# Reading a minibinder interface, one mutant at a time

The target is a bacterial rifampin ADP-ribosyltransferase domain-containing protein, with this sequence: MVPQIPKPFEVYQAGVFLHGTRADLSVGDLLVPGRLSNYDRDRVMNHVYVTETLDAAVWGAEMAAGDGRCRILVVEPQGHVEDDPNVTDKKMPGNPTRSYRTKEPVRIVGEITDWVGHTEEQLQSMRAGLADLRRRGLDVIYD

The starting design is a minibinder of 68 residues: MSYEEEKAAYRKFLEENREEIERLYREEGMSPSEIFKIMYEKSEGKSDLNPYIAYFIFLEYFKELFLR

Predicted starting complex, target first:
Amino acid sequence: MVPQIPKPFEVYQAGVFLHGTRADLSVGDLLVPGRLSNYDRDRVMNHVYVTETLDAAVWGAEMAAGDGRCRILVVEPQGHVEDDPNVTDKKMPGNPTRSYRTKEPVRIVGEITDWVGHTEEQLQSMRAGLADLRRRGLDVIYD
Amino acid sequence: MSYEEEKAAYRKFLEENREEIERLYREEGMSPSEIFKIMYEKSEGKSDLNPYIAYFIFLEYFKELFLR
């Protein structure tokens, strides 16, 4: 098997939710809103964000604040999930990245370790693109 | 390739596929998000723009074609 970056809109596995992070979490932990960030204590998130695509989870980990290792966790939401408004109806009609959020806990049930991260050139381009959107006033985060 | 170069390449790709985008929308009745997915996947090898940025660029182009 040749490692490659997963395609952006390809579902990893039907019914499997992923969470990309730099946080020091273990299988069995509950990830809850408002307690997530051990290394960004000035920011409290009202939702936990999850996705069904590996590529979106990888971007989420790579763009997360802090200097922890990027990790892709397999999670089970414990309650209701809704479409992530940051990549759906308000910014991206439909839900092409299969991205969701919840105010309920999610349980860490596994970790994917055989993924390939984006290249440094891709990361720099993403950061430049986000800065471009910010300059245009299109970087509003709905939480 | 730099962000500005990737953005220009993606826009050029969309312009090269304008007739297909118009057909998918007007004749096949596809939604903008479905057309975007097709175009983004088809753009592999021509532009390496991440999907979030590419979608904003696509939506600007879509508006130029259809919502004026």

The site has a helical side, including target W59 and the stretch from M126 to R136, and a loop side, including target P8, F9, V87 and P96. On the binder's first helix, Y3 and K7 meet target D132. On its second, F36, K37 and Y40 gather around target F9. Its third helix spans both sides.

No binding was measured; every structure and effect described here is a computed prediction. Each mutant is built on the best design so far, called the template, and substitutions are always in the binder.

## F36→L/N50→L

Does F36→L/N50→L compromise binding? Yes, predicted binding is weaker. In the template, F36 rests against target F9, and the loop residue N50 against target W59 and M126. The leucines remove an aromatic ring and a polar amide, and the mutant has no reliable docked position. Either loss could be responsible, and neither substitution is kept.

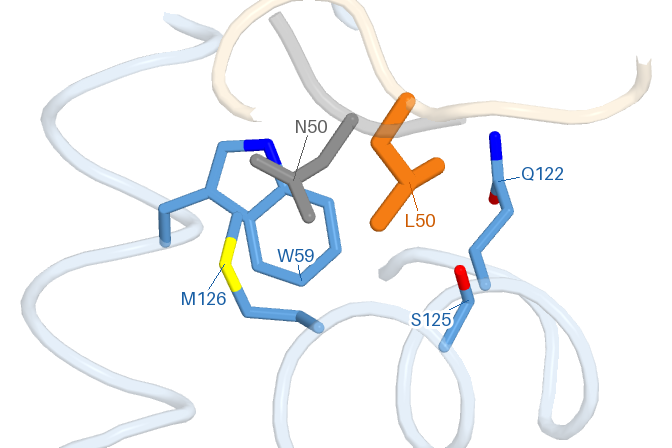
N50→L beside target W59, Q122, S125 and M126, with the old side chain gray, the new one orange and target residues blue. Dashes in these pictures mark polar contacts in a single prediction; the description keeps to bonds found in a majority of the models.

## Y3→E/Y40→F/N50→L

What consequence does Y3→E/Y40→F/N50→L have for binding? It is predicted to weaken, so the template stands. Binder Y3 lies over target A128 and G129 and hydrogen bonds to D132; glutamate would bring a negative charge toward that aspartate. Binder Y40 also loses its hydroxyl, and leucine returns at 50. With the mutant's placement uncertain, repulsion is only one possible cause.

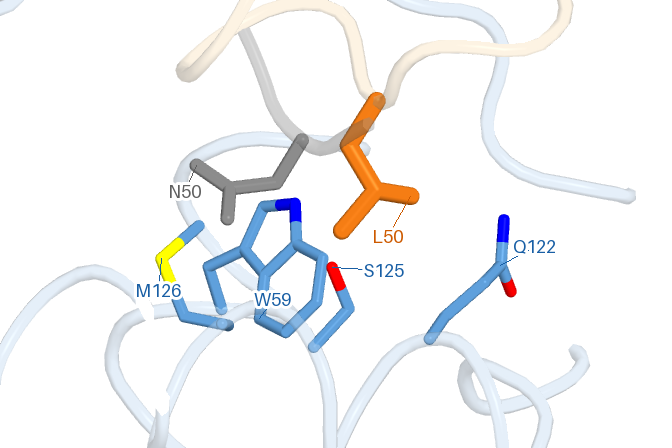
N50→L with target W59, Q122, S125 and M126.

## E41→Y/Y55→L

What is the binding outcome of E41→Y/Y55→L? No meaningful shift is predicted. Binder E41 only grazes target F9, whereas tyrosine packs against it. On the third helix, binder position 55 trades a glancing contact with target M92 for packing on target P96. The extra nonpolar contact brings no evident benefit, and the template is unchanged.

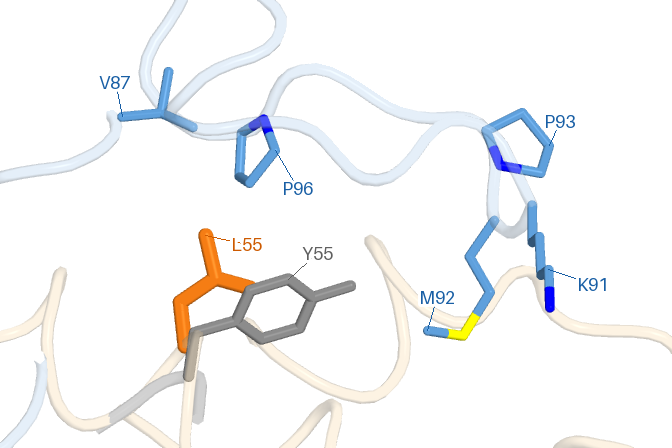
Y55→L among target V87, M92 and P96.

## Y3→F/K37→N/I53→L

Is binding compromised by Y3→F/K37→N/I53→L? In the prediction it is, and the mutant is set aside. Phenylalanine lacks the hydroxyl that binder Y3 offers target D132. Asparagine shortens the side chain lying on target F9 and P96, and leucine reshapes the one against target G129 and L133. No dependable complex emerges to show which matters.

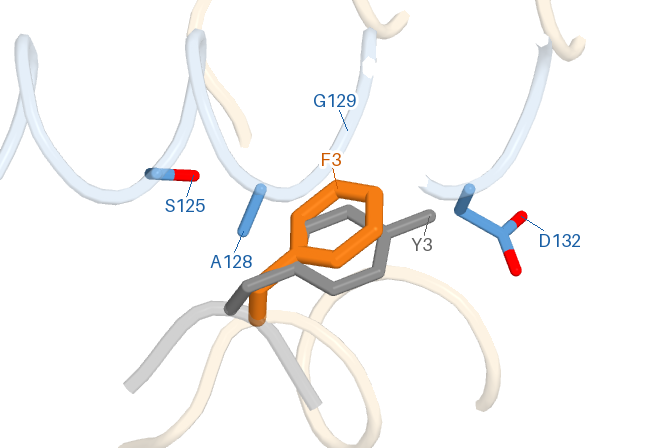
Y3→F near target A128, G129 and D132.

## E6→H/Y55→V/F56→I

What does E6→H/Y55→V/F56→I do to binding? Predicted binding stays about the same, as does the template. Binder H6 brushes target S125, V55 meets target K91 and M92, and I56 keeps the contact with target L133 while adding K91 and L138. Elsewhere, binder S33 gains a hydrogen bond to the target K91 backbone, F36 exchanges target F9 for M92, and Y52 leaves target M126. Gains and losses may cancel.

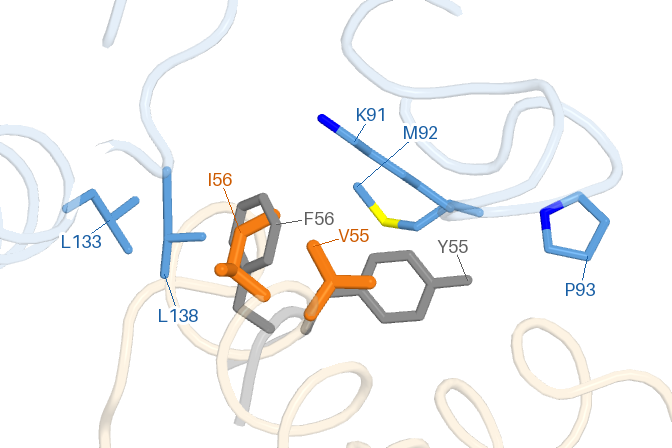
Y55→V/F56→I with target K91, M92, L133 and L138.

## Y3→Q/F36→I

How does binding turn out with Y3→Q/F36→I? A reduction is predicted, and the template stays. The binder loses an aromatic ring on each side of the site, one over target A128 and G129, the other against target F9. The mutant cannot be placed with confidence, perhaps because neither replacement offers a broad, flat face.

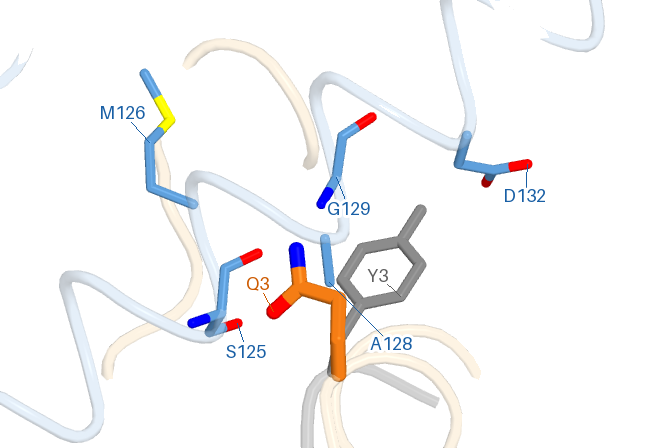
Y3→Q, overlaid on the template's pose, near target A128, G129 and D132.

## Y40→W/E41→L

Does Y40→W/E41→L impair binding? Yes, modelled binding falls, and the pair is dropped. Binder Y40 leans on target F9, with E41 at the fringe of that contact. A larger ring and a leucine might seem to suit a phenylalanine, yet no convincing docking results. Tryptophan may be too bulky here, although its effect is not isolated.

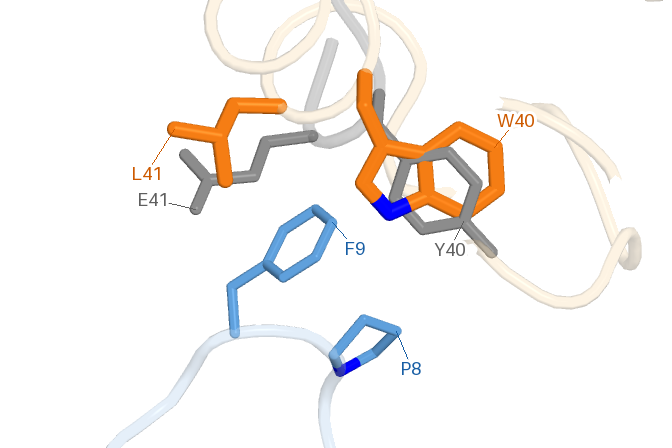
Y40→W/E41→L beside target P8 and F9.

## M1→F/K37→E

What consequence does M1→F/K37→E have? Essentially none for predicted binding, so the template is retained. Binder position 1 loses a faint contact with target E121. At 37, glutamate still lies against target F9, and gives up target P96 while forming a salt bridge with target R98. The charge reversal may be tolerated because one contact replaces another.

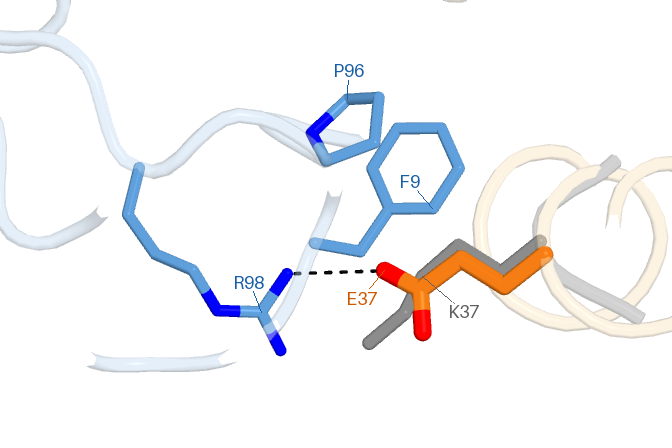
K37→E with target F9, P96 and R98.

## Y3→T/S33→Y/K37→T

What is the outcome of Y3→T/S33→Y/K37→T? Computed binding declines, and nothing is carried forward. Threonine is short and branched, probably a poor stand-in for binder Y3 on the target helix or K37 on target F9. Tyrosine adds bulk where binder S33 just reaches target P93 and G94. The mutant's position is too uncertain to confirm any of this.

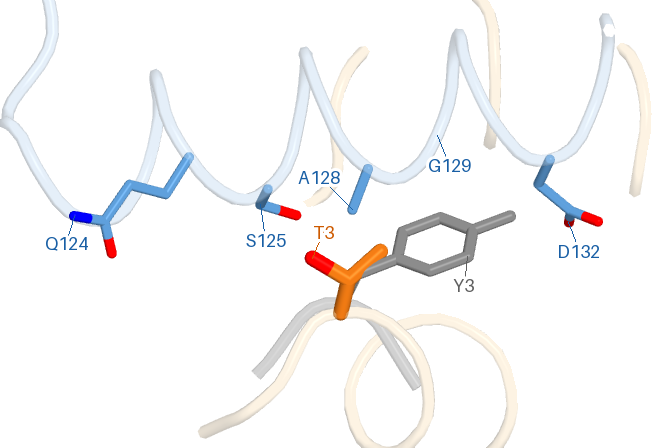
Y3→T, overlaid on the template's pose, beside target S125, A128, G129 and D132.

## Y3→N/I53→V/Y55→I

Does Y3→N/I53→V/Y55→I compromise binding? It is predicted to, leaving no trustworthy complex and the same template. Binder position 55 has already accepted leucine and valine, so suspicion falls more on losing the ring at 3 or trimming the side chain at 53. Both cover target G129, which has no side chain and so leaves room for a partner's.

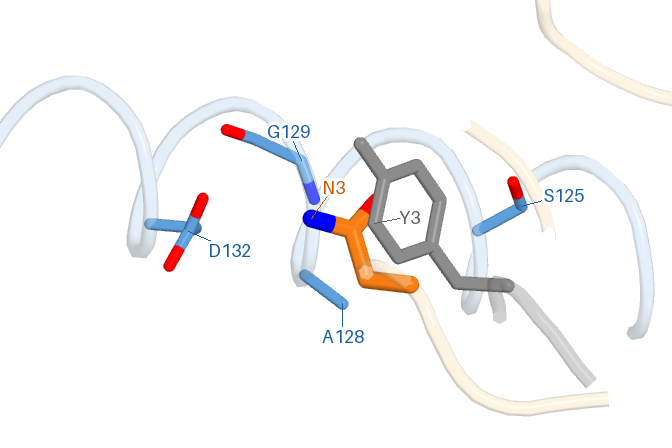
Y3→N near target A128, G129 and D132.

## Y40→V/P51→G/L59→R

How does Y40→V/P51→G/L59→R affect binding? It becomes weaker in the prediction, and the template holds. Binder Y40 and P51 both touch target F9, while L59 has no consistent partner. Valine and glycine offer less surface, and glycine may loosen the start of the third helix. Either could explain why no bound arrangement is well supported.

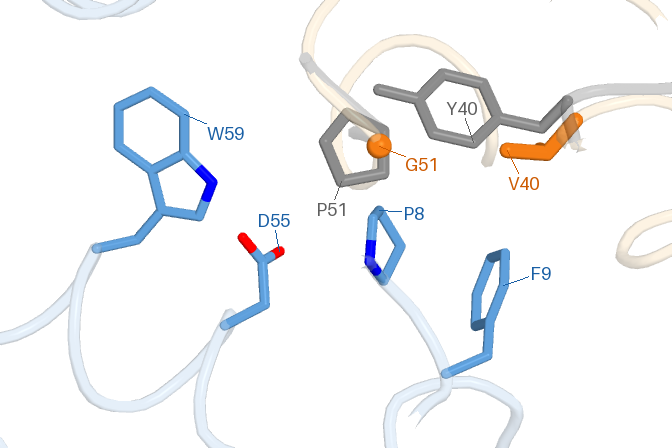
Y40→V/P51→G with target P8, F9, D55 and W59.

## S33→V/K37→H/E60→F

Where does S33→V/K37→H/E60→F leave binding? Lower, by prediction, so these substitutions are discarded. Phenylalanine cannot keep the salt bridge from binder E60 to target R136. Valine adds a branch near target P93 and G94, and histidine replaces the flexible chain along target F9 and P96. Without a reliable structure, the lost bridge is just one candidate.

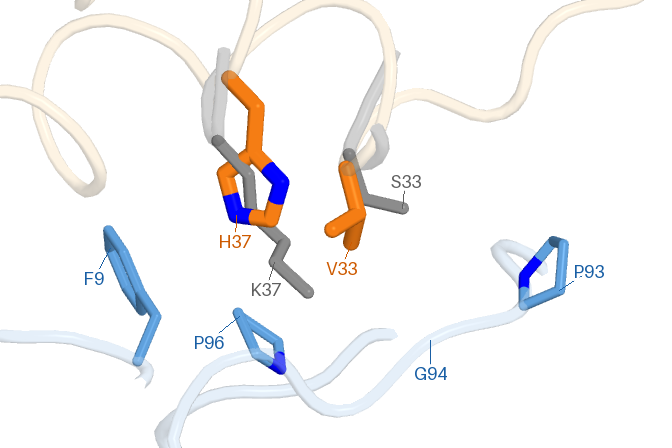
S33→V/K37→H beside target F9, P93, G94 and P96.

## D48→N/Y52→M/F56→H

Does D48→N/Y52→M/F56→H compromise binding? It doesn't; predicted binding strengthens, and this mutant becomes the template. Binder M52 keeps the tyrosine's contacts with target V87 and M126 and also reaches L130, suggesting that a flexible chain fits this nonpolar patch better. Binder H56 stays against target L133 and adds a hydrogen bond to the target N86 backbone, which a phenylalanine ring cannot make. Binder N48, now uncharged, lightly touches target Q122 and S125. The gain belongs to the trio.

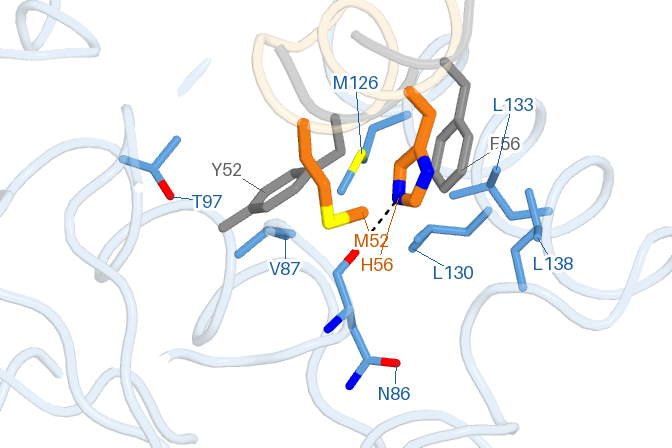
Y52→M/F56→H among target N86, V87, M126, L130 and L133.

## S33→M/N50→P/Y55→Q

What consequence does S33→M/N50→P/Y55→Q have for binding? It is predicted to become much stronger, and all three join the template. Where binder S33 touches target G94 and P96, methionine also extends to T88 and P93. Binder P50 adds target S125 to its contacts with W59 and M126, and its ring may stiffen the loop before the third helix.

Binder Q55 exchanges tyrosine's packing on target V87 and P96 for a hydrogen bond to the V87 backbone. Binder I53 loses target L133, a cost apparently outweighed. No single substitution can claim the improvement.

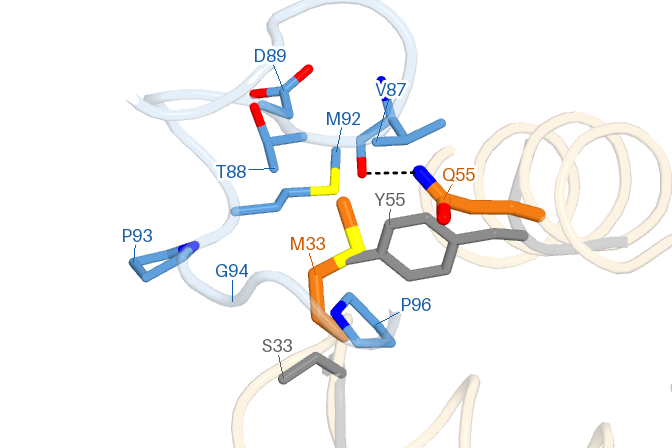
S33→M/Y55→Q with target V87, T88, P93, G94 and P96.

## P32→A/L65→A

What is the binding outcome of P32→A/L65→A? An improvement is predicted, and both alanines enter the template. Local contacts do not explain it: binder position 32 touches target M92 either way, and 65 has no steady partner. Elsewhere, binder E6 and the N48 backbone gain hydrogen bonds to target S125. Target E121 loses a hydrogen bond to the binder M1 backbone, but is also relieved of the nearby negative charge of E6. The binder may be settling a little differently.

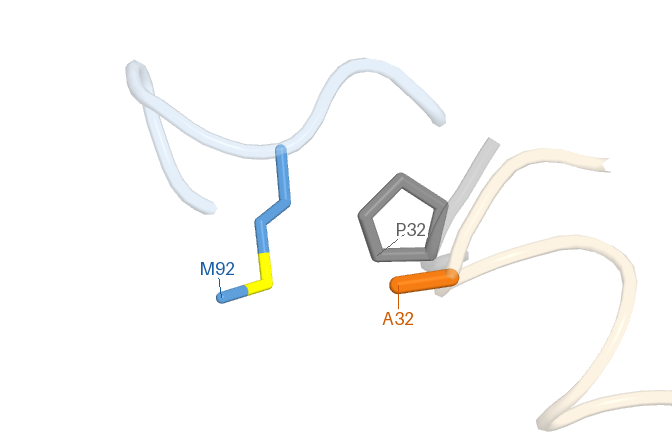
P32→A beside target M92.

## F36→V/P50→V/Q55→R

Is binding compromised by F36→V/P50→V/Q55→R? Yes, severely in the prediction, and the template stays. The valines remove the binder rings resting on target F9 and P96 and on target W59, S125 and M126. Arginine, longer than glutamine and charged, may miss the bond to the target V87 backbone. No credible docking remains to separate these effects.

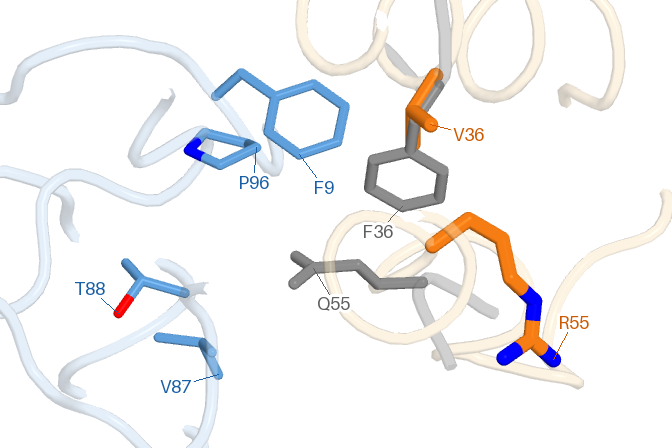
F36→V/Q55→R, overlaid on the template's pose, with target F9, V87, T88 and P96.

## M33→A/F36→W/Y40→F

What does M33→A/F36→W/Y40→F do to binding? Modelled binding becomes far weaker, and the mutant is not kept. Binder A33 retains target G94 and P96 but falls short of T88 and P93. Binder W36 and F40 keep their predecessors' partners, while P51 loses target F9. The shorter reach at 33 is a plausible cause, though the altered rings may also disturb the fit.

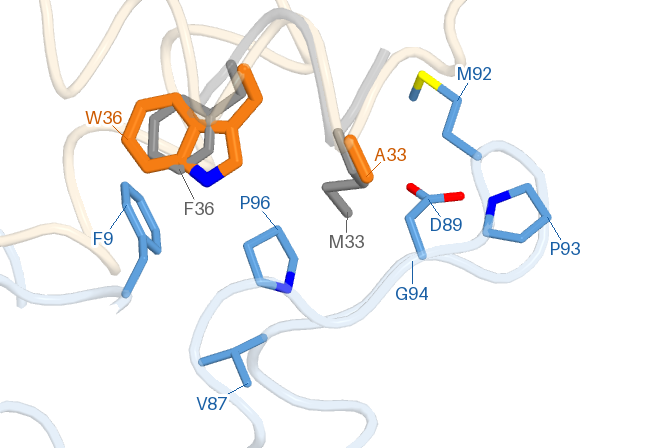
M33→A/F36→W among target F9, P93, G94 and P96.

## M33→E/P50→L

How does binding fare with M33→E/P50→L? A large reduction is predicted, leaving the template as it is. Glutamate puts a charge where binder M33 lies along the uncharged target residues T88, P93, G94 and P96. Leucine removes proline's backbone constraint beside target W59. Both could hurt, but the mutant's placement is unresolved.

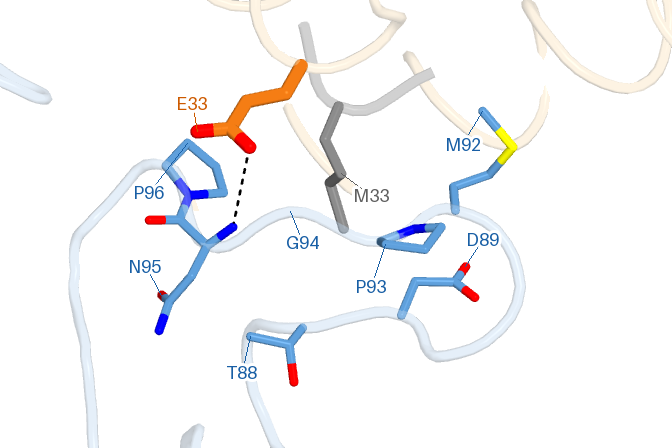
M33→E beside target T88, D89, P93, G94 and P96.

## What this target wants

The best design carries P32→A/S33→M/D48→N/N50→P/Y52→M/Y55→Q/F56→H/L65→A. Its interface is confidently modelled, and its predicted binding is far better than at the start.

Its sequence is: MSYEEEKAAYRKFLEENREEIERLYREEGMSAMEIFKIMYEKSEGKSNLPPMIAQHIFLEYFKEAFLR

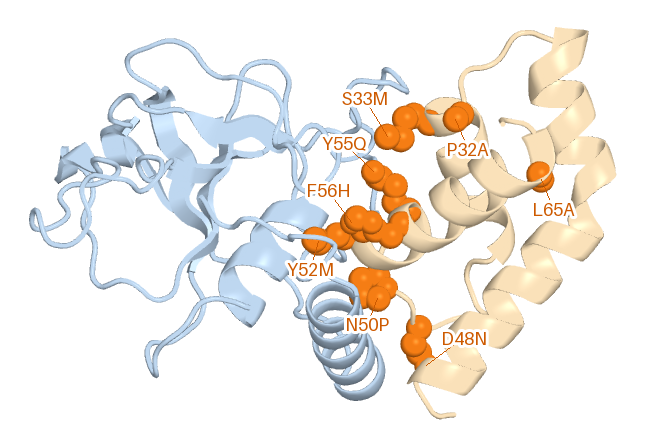
The final complex, with the target pale blue, the binder pale orange and side chains that differ from the start as orange spheres.

Because substitutions always come in groups, the preferences at single positions are inferences. Along the target's helical side, the predictions favor a tyrosine at binder position 3 to cover target A128 and G129 and bond to D132. They also favor a rigid proline at 50 against target W59, and nonpolar chains at 52 and 53 around target L130. Binder H56 rests on target L133, though its bond to target N86 is absent from the final model. Binder K7 and E60 supply opposite charges for target D132 and R136.

On the loop side, the predictions favor keeping binder F36, Y40 and P51 around target F9, with a long, uncharged methionine at 33 and a glutamine at 55 to bond with the target backbone. They argue against replacing binder Y3, resizing the rings at 36 and 40, shortening or charging M33, or putting leucine or valine at 50. Added hydrophobic bulk is not enough: the favored designs combine well-fitted nonpolar side chains with hydrogen bonds.